The target is an M67 family peptidase from a Candidatus Bathyarchaeota archaeon, possibly a single domain of the protein. The site centres on a helix bearing charged and hydrophobic side chains, with neighbouring loops and strands.

Target: MFVRIRESQIKLLIDEACCRNPIEACALLFGESSKDICFVKKVVVTPNILSSAIEFQISPELIVAELKKAETEGLELVGIFHSHPTTPYPSVVDLENMKLWVNVFWLIFSLTEGKIAVHLIRNKVLEEMELEIMS

Starting antibody Fv: VH: EVQLLESGPELVRLGASVKVSCKASGYTFTGLAMYWVKQSHGKSLEWIGYIYPYDGVTSYNQKFKGKATLTVDKSSSTAFMHLNSLTSEDSAVYYCARRDYDSDTSAIEFYWGQGTSVTVSS VL: DIVMTQAAPSVPVTPGESVSISCRSSKSLLPYYGSIRLYWFLQRPGQSPQLLIYRASSRASGVPDRFSGSGSGTAFTLRISKVEAEDVGVYYCMQLLQYPITFGGGTKLDVK

Predicted starting complex, target first:
Amino acid sequence: MFVRIRESQIKLLIDEACCRNPIEACALLFGESSKDICFVKKVVVTPNILSSAIEFQISPELIVAELKKAETEGLELVGIFHSHPTTPYPSVVDLENMKLWVNVFWLIFSLTEGKIAVHLIRNKVLEEMELEIMS
Amino acid sequence: EVQLLESGPELVRLGASVKVSCKASGYTFTGLAMYWVKQSHGKSLEWIGYIYPYDGVTSYNQKFKGKATLTVDKSSSTAFMHLNSLTSEDSAVYYCARRDYDSDTSAIEFYWGQGTSVTVSS
Amino acid sequence: DIVMTQAAPSVPVTPGESVSISCRSSKSLLPYYGSIRLYWFLQRPGQSPQLLIYRASSRASGVPDRFSGSGSGTAFTLRISKVEAEDVGVYYCMQLLQYPITFGGGTKLDVK
Repeated sequence: MFVRIRESQIKLLIDEACCRNPIEACALLFGESSKDICFVKKVVVTPNILSSAIEFQISPELIVAELKKAETEGLELVGIFHSHPTTPYPSVVDLENMKLWVNVFWLIFSLTEGKIAVHLIRNKVLEEMELEIMS
Repeated sequence: EVQLLESGPELVRLGASVKVSCKASGYTFTGLAMYWVKQSHGKSLEWIGYIYPYDGVTSYNQKFKGKATLTVDKSSSTAFMHLNSLTSEDSAVYYCARRDYDSDTSAIEFYWGQGTSVTVSS
Repeated sequence: DIVMTQAAPSVPVTPGESVSISCRSSKSLLPYYGSIRLYWFLQRPGQSPQLLIYRASSRASGVPDRFSGSGSGTAFTLRISKVEAEDVGVYYCMQLLQYPITFGGGTKLDVK
């Protein structure tokens, strides 16, 4: 299974992470999914309501509002983006939260490594997914 | 449609304070920063600082630490800049500006208020 | 602090001609990762600045294709082909690589 995202979308996410540093940046990723492919069509950069360098939270009210808006456009929540100061891998806190987000991939950008990695919990197992960046 | 409407011109005395407001219409909060910028007569633009409207996190240009204080009122979608201990060097036009983006294309957008003239008189 | 320099404070131009406006940074704006966060703004007389170019070369929404940006590292150029009377104003470059955000001194385009 892999994730397709446009270069313009990746540029926005990385730039926001850089600008928000040292606070974790976060975003909701909407699009379409099939058995083998998630295609990101819309990016909603969200406030990190914890204002923290080591964890993030998106307003539940904002999540509900954006889910409703996406539904009217025929889109679903396919992923969550956030930045880390160190590695592009889920923290212990992230792993606990990922269990609550069924079929939603996590796109994590490392500020110090300059790398993105994509993660999904499938059948209670953490998997790293492939990322395809399109023009 | 996003618009930034600043408060009107201010004529203030040396040593006084002033509070400039910037109301965002059509949008109640954003994941991106709100900036404040100074433009002195005959000079370029100077960045004062930013505030993230939702969480109130700020950062200041060192030149303006102690001079400017940035706040927001989310319920009114209004950002504020408070300038204290005014001197003639503080006479300028002050802009609020918001970095934003198109959620579908991820193209960058940048909106500016109309500017607030502050004149400090002796 | 990154110093942004626009060496020409004013450039005269005749409508229909092309012009280039230069901006240099005291430090490379090529990021370790992400985009070149170099912006161009136009401030028309009596108006607020408006965004023309972001990421050194991307046109903002609604900006005519006669405006183009180029450059990398420390040297950047805004090109205006077939200048129109409405293009009069002051052009500023701005960097958002690191705080504090800094602007060039501005280049006034004198359309004759």

All structures and binding outcomes here are computational estimates, not measurements. Numbering is sequential along each chain. Binder residues are marked VH or VL, and unmarked residues are the target's.

The first mutant is VL Arg37Gln + VL Tyr99Asn. The arginine forms a salt bridge with Asp15, and the tyrosine grazes Cys19. The mutant is predicted to bind more tightly and becomes the working design. The glutamine hydrogen-bonds to Asp15, the asparagine lightly touches Cys19 and Asn21, and VL Tyr32 gains packing against Phe109 and Gly114. A neutral partner for Asp15 seems sufficient here, though either edit could explain the gain.

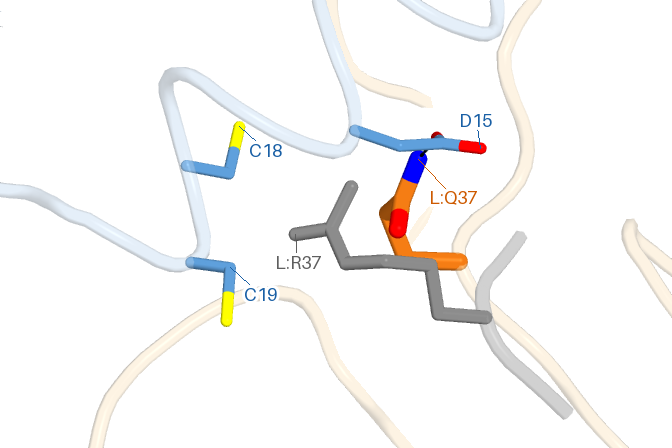
VL Arg37Gln beside Asp15, Cys18 and Cys19, with the old side chain gray, the new one orange and target residues blue. These views use one predicted model apiece and draw its polar contacts as dashes; the text goes by what most predictions agree on, which may be fewer bonds.

VL Tyr32Trp + VL Asn99Tyr reverses that asparagine edit and enlarges a ring that contacts Phe109, Gly114 and the Leu111 backbone. Binding is predicted to be much weaker. No reliable pose emerges, so crowding by tryptophan is only a possibility.

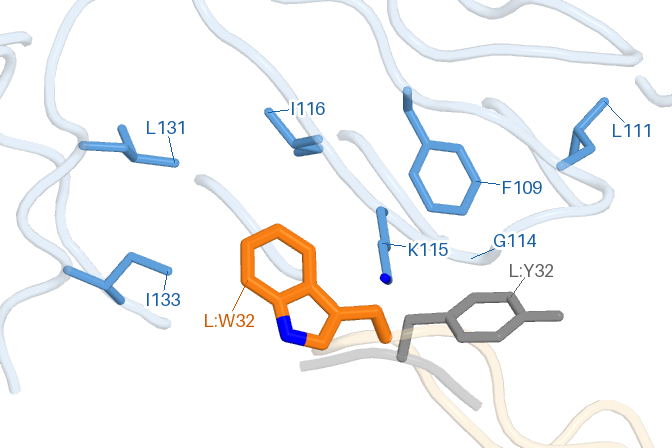
VL Tyr32Trp near Phe109, Leu111 and Gly114.

In VH Tyr54Gly + VH Ser106Asp, the outgoing tyrosine lies against Pro47, Ile49 and Ser59, and the serine against Ser8 and Leu12. The pair is predicted to be severely damaging. Its placement is uncertain, but losing a ring or putting charge beside leucine could each be costly.

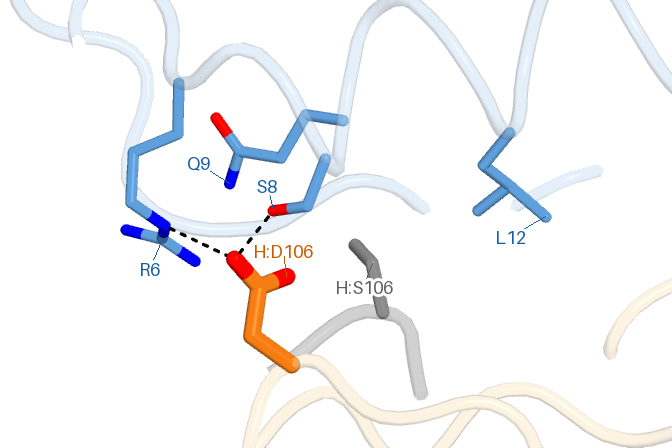
VH Ser106Asp near Arg6, Ser8 and Leu12.

VL Gln37Lys + VL Arg55Asn changes partners of Asp15: the glutamine hydrogen-bonds to it, while the arginine forms a salt bridge and also touches Lys11. This mutant is predicted to bind far more weakly. Its contacts cannot be assigned, but lysine apparently fails to make up for what is removed.

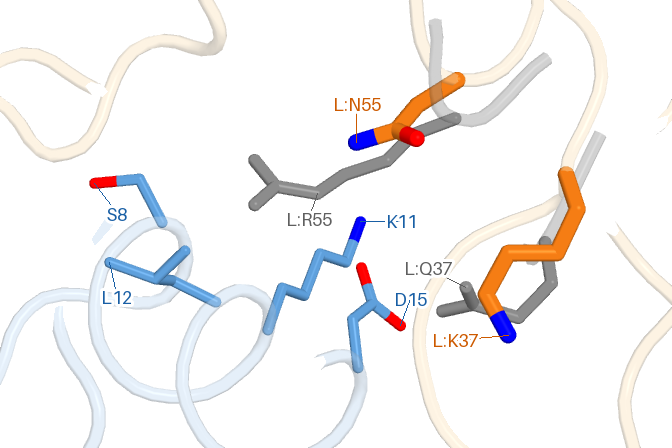
VL Gln37Lys + VL Arg55Asn near Lys11 and Asp15.

VH Ser106Arg + VL Gly34Phe replaces the serine against Ser8 and Leu12 and a glycine whose backbone hydrogen-bonds to Lys11. The prediction is much weaker binding, with no dependable pose. Either position may lack room for a bulky side chain.

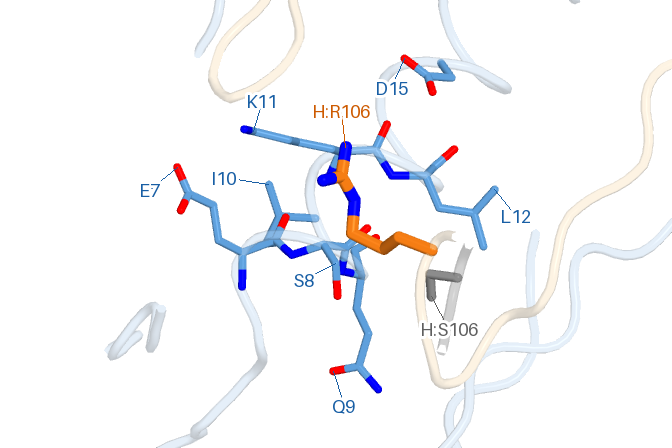
VH Ser106Arg, overlaid on the earlier pose, near Ser8 and Leu12.

Next comes VH Ser103Asp + VL Tyr32Phe. The serine touches Lys42, and the tyrosine meets Phe109 and Gly114 while hydrogen-bonding to the Leu111 backbone. The edits are predicted to be tolerated, with binding about unchanged, and are not kept. Aspartate makes no lasting contact, while phenylalanine packs against Ile14, Cys18, Phe109 and Gly114. The ring probably matters more than its hydroxyl.

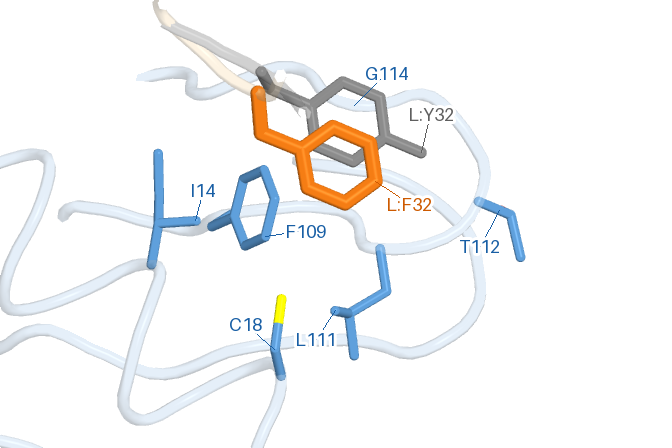
VL Tyr32Phe among Ile14, Cys18, Phe109 and Gly114.

VH Ile108Lys + VL Tyr32Leu alters the same tyrosine and an isoleucine that brushes Leu12 and Asp15. Predicted binding drops steeply, and the pose is unresolved. Leucine may be a poor substitute for a flat ring, although the added charge could also be responsible.

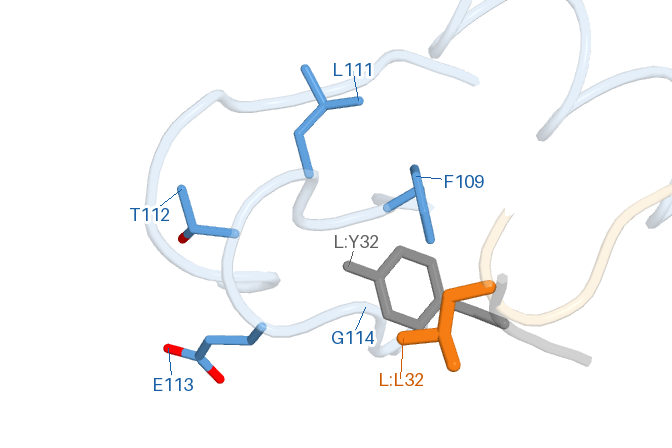
VL Tyr32Leu near Phe109, Leu111 and Gly114.

VH Asp55Thr + VL Leu97Gln removes the aspartate's salt bridge to Arg20 and a leucine that only skims Cys18. The pair is predicted to be advantageous and joins the working design. Threonine rests against Ile49, and glutamine stays marginal. Arg20 now hydrogen-bonds to VH Tyr35 and VH Tyr52 and packs against VH Tyr50, an aromatic setting that may more than repay the lost salt bridge.

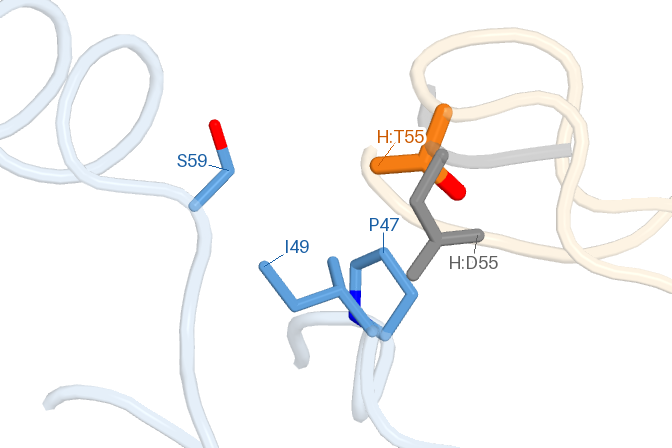
VH Asp55Thr near Pro47, Ile49 and Ser59, with the old binder overlaid on the new pose.

With VH Tyr52Leu + VL Ser35Arg, the replaced tyrosine hydrogen-bonds to Glu16 and Arg20 and touches Pro47. The serine contacts Lys11 and Ile14 and hydrogen-bonds to Asp15. The mutant is predicted to bind much more weakly. There is no trustworthy pose, but leucine cannot supply the tyrosine's hydrogen bonds, and arginine might repel Lys11.

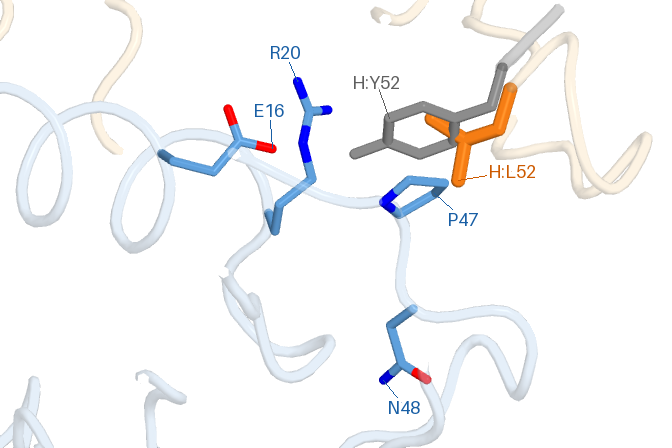
VH Tyr52Leu, overlaid on the earlier pose, near Glu16, Arg20 and Pro47.

VL Ser35Glu + VL Gln37Tyr exchanges side chains that both hydrogen-bond to Asp15. The change is predicted to be highly damaging. Glutamate forms a salt bridge with Lys11, and tyrosine bonds to the Lys11 backbone while lying against Ile14 and Asp15. Neither hydrogen-bonds to Asp15, which may leave that carboxylate covered but poorly satisfied.

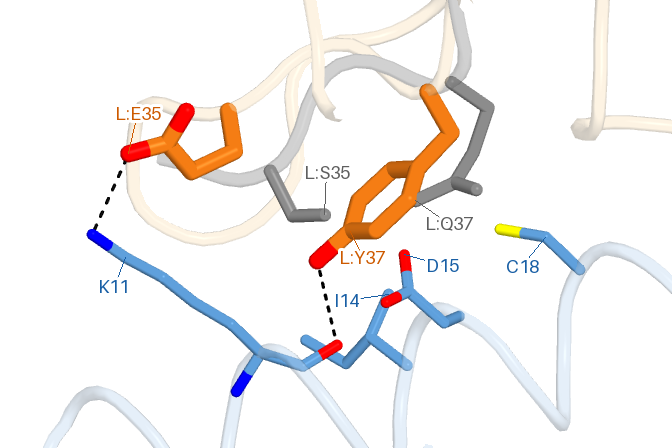
VL Ser35Glu + VL Gln37Tyr beside Lys11, Ile14 and Asp15.

In VL Tyr33Val + VL Leu96Phe, the original tyrosine sits among Ile10, Lys115, Ile116 and Ile133, hydrogen-bonding to the Ile116 backbone. The leucine touches Cys19. Far weaker binding is predicted, without a credible pose. Valine may be too short for its patch, or phenylalanine too large beside Cys19.

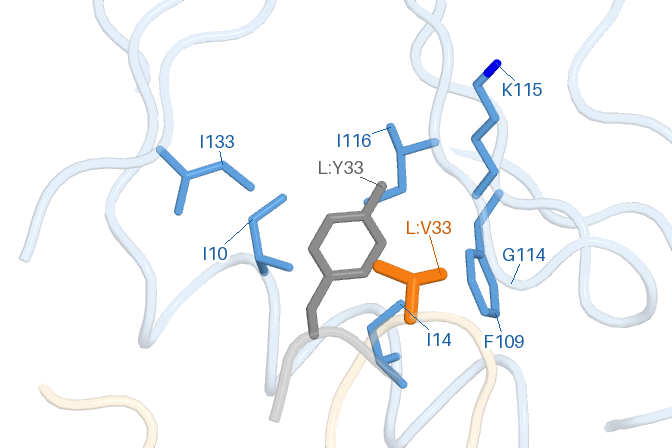
VL Tyr33Val, overlaid on the earlier pose, near Ile10, Ile116 and Ile133.

VH Phe29Tyr + VH Gly31Leu edits a phenylalanine against Leu62 and a glycine just within reach of Pro47. Predicted to bind more tightly, this mutant becomes the working design. Leucine takes over the Leu62 contact, and tyrosine has no stable partner. Elsewhere, salt bridges form from VH Arg99 to Asp15 and from VH Asp104 to Arg6, and VH Arg99 no longer sits close to the like-charged Arg20. Hydrophobic fit and improved charge pairing may both contribute, but neither edit is tested alone.

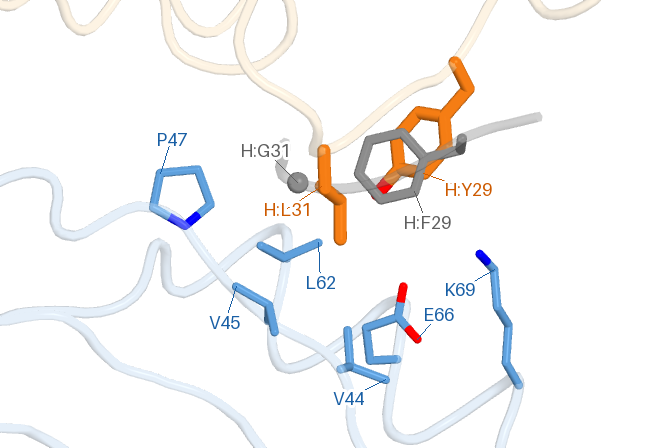
VH Phe29Tyr + VH Gly31Leu near Val44, Pro47 and Leu62.

VL Tyr33Leu + VL Asn99Pro replaces the tyrosine in the isoleucine patch and an asparagine that now hydrogen-bonds to the backbones of Cys19 and Asn21. The pair is predicted to be very damaging. Leucine contacts Ile10, Ile14 and Ile116, and proline contacts Cys19 and Asn21, but both positions lose their hydrogen bonds. Packing alone seems insufficient.

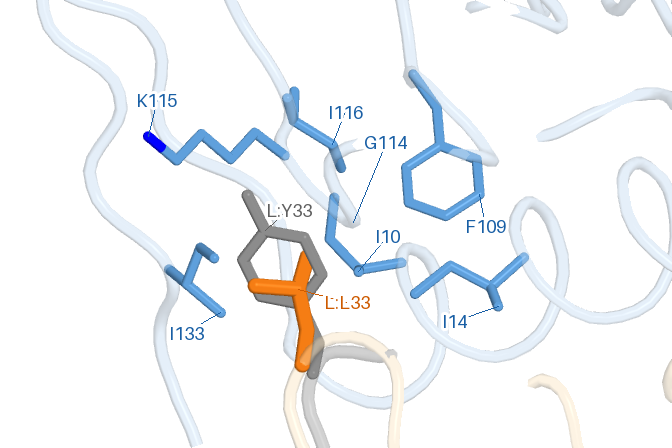
VL Tyr33Leu among Ile10, Ile14 and Ile116.

VL Tyr33Asn + VL Leu96Tyr revisits that tyrosine and the leucine against Cys19. The mutant is expected to bind far more weakly. Asparagine reaches only Ile10 and Ile14, while the new tyrosine keeps Cys19 and hydrogen-bonds to Arg20. Losing the hold on Ile116 and Ile133 plausibly outweighs that addition.

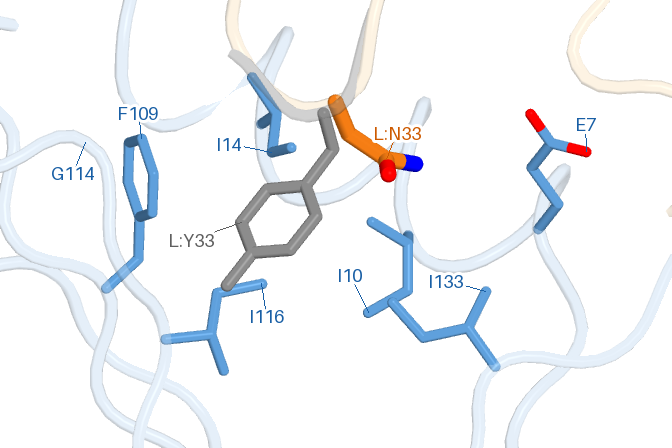
VL Tyr33Asn near Ile10, Ile14 and Ile116.

VH Ala107Gly + VH Glu109Met changes residues with no persistent target contact. Binding is predicted to be weaker. The replacements make no steady contact either, so local interactions do not explain the result. The VH Asp104 salt bridge to Arg6 disappears, perhaps through altered loop shape.

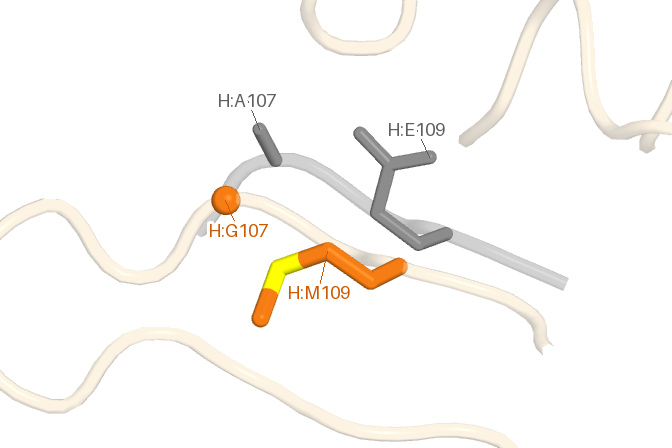
VH Ala107Gly + VH Glu109Met, with no target residue close enough to draw.

In VH Tyr35Glu + VL Tyr32His, the VH ring hydrogen-bonds to Arg20, and the VL ring lies across Ile14, Cys18, Phe109, Leu111 and Gly114. The edits are predicted to be strongly damaging. Glutamate forms a salt bridge with Arg20, but VH Tyr52 loses its bonds to Glu16 and Arg20, and histidine disengages. Histidine may be too polar for that patch, and glutamate may disturb the arrangement around Arg20.

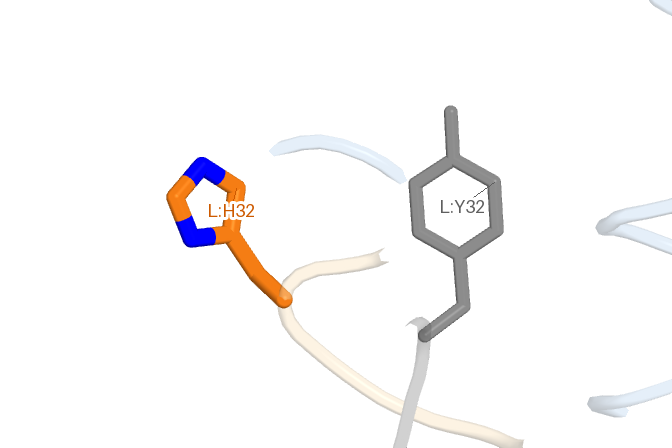
VL Tyr32His, with the old binder overlaid on the new pose and no target residue close enough to draw.

VH Tyr29Arg + VL Asn99Arg swaps a tyrosine without a steady partner and the asparagine bonded to the Cys19 and Asn21 backbones. This mutant is predicted to bind more weakly. VH Arg29 grazes Val44, while VL Arg99 bonds to the Asn21 backbone and touches Ile23 but lets go of Cys19. That loss, and the return of VH Arg99 to the vicinity of Arg20, may explain the decline.

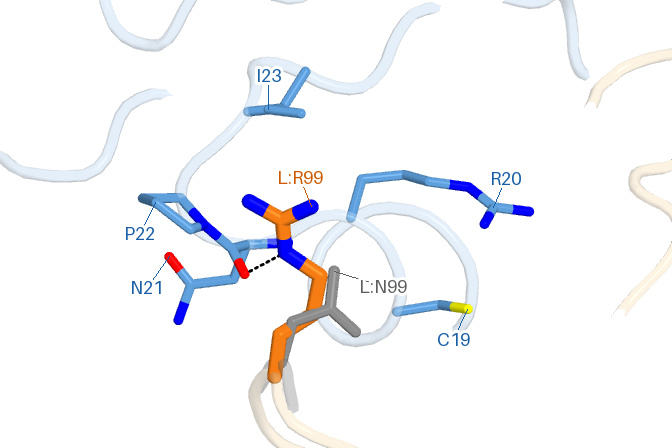
VL Asn99Arg near Cys19, Asn21 and Ile23.

The best design overall carries VH Phe29Tyr + VH Gly31Leu + VH Asp55Thr + VL Arg37Gln + VL Leu97Gln + VL Tyr99Asn. It is predicted to bind much more tightly than the starting Fv, with a confidently modelled interface.

Final design: VH: EVQLLESGPELVRLGASVKVSCKASGYTYTLLAMYWVKQSHGKSLEWIGYIYPYTGVTSYNQKFKGKATLTVDKSSSTAFMHLNSLTSEDSAVYYCARRDYDSDTSAIEFYWGQGTSVTVSS VL: DIVMTQAAPSVPVTPGESVSISCRSSKSLLPYYGSIQLYWFLQRPGQSPQLLIYRASSRASGVPDRFSGSGSGTAFTLRISKVEAEDVGVYYCMQLQQNPITFGGGTKLDVK

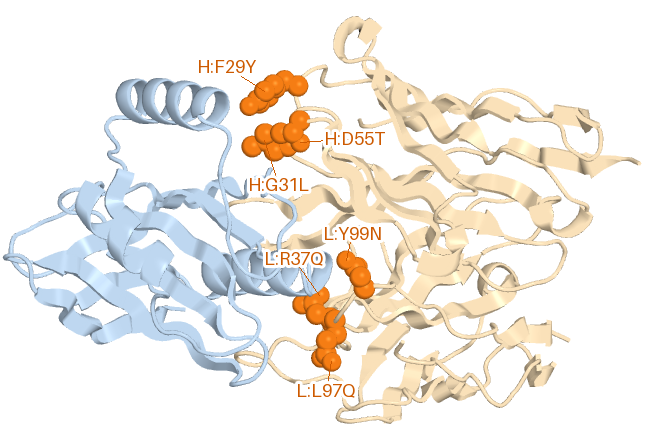
The final complex, with the target pale blue, the binder pale orange and side chains that differ from the start as orange spheres.

The predictions favor aromatic rings on the target's hydrophobic patches, although paired edits make each positional preference an inference. VL position 32 suits tyrosine or phenylalanine against Phe109, and VL position 33 suits tyrosine, which reaches the isoleucines and bonds to the Ile116 backbone. Asp15 is best served by polar partners: VL Gln37, VL Arg55 and VH Arg99. Around Arg20, the favored arrangement uses tyrosines at VH positions 35, 50 and 52. VH Thr55 against Ile49, VH Leu31 against Leu62, VH Asp104 paired with Arg6, and VL Asn99 along the backbone at Cys19 and Asn21 extend the interface.

The predictions argue against replacing the interface tyrosines with smaller aliphatic or polar residues, adding charge at VH Ser106 or VL Ser35, and enlarging VL Gly34 or VL Leu96. They also caution against buying a new salt bridge at the cost of established hydrogen bonds.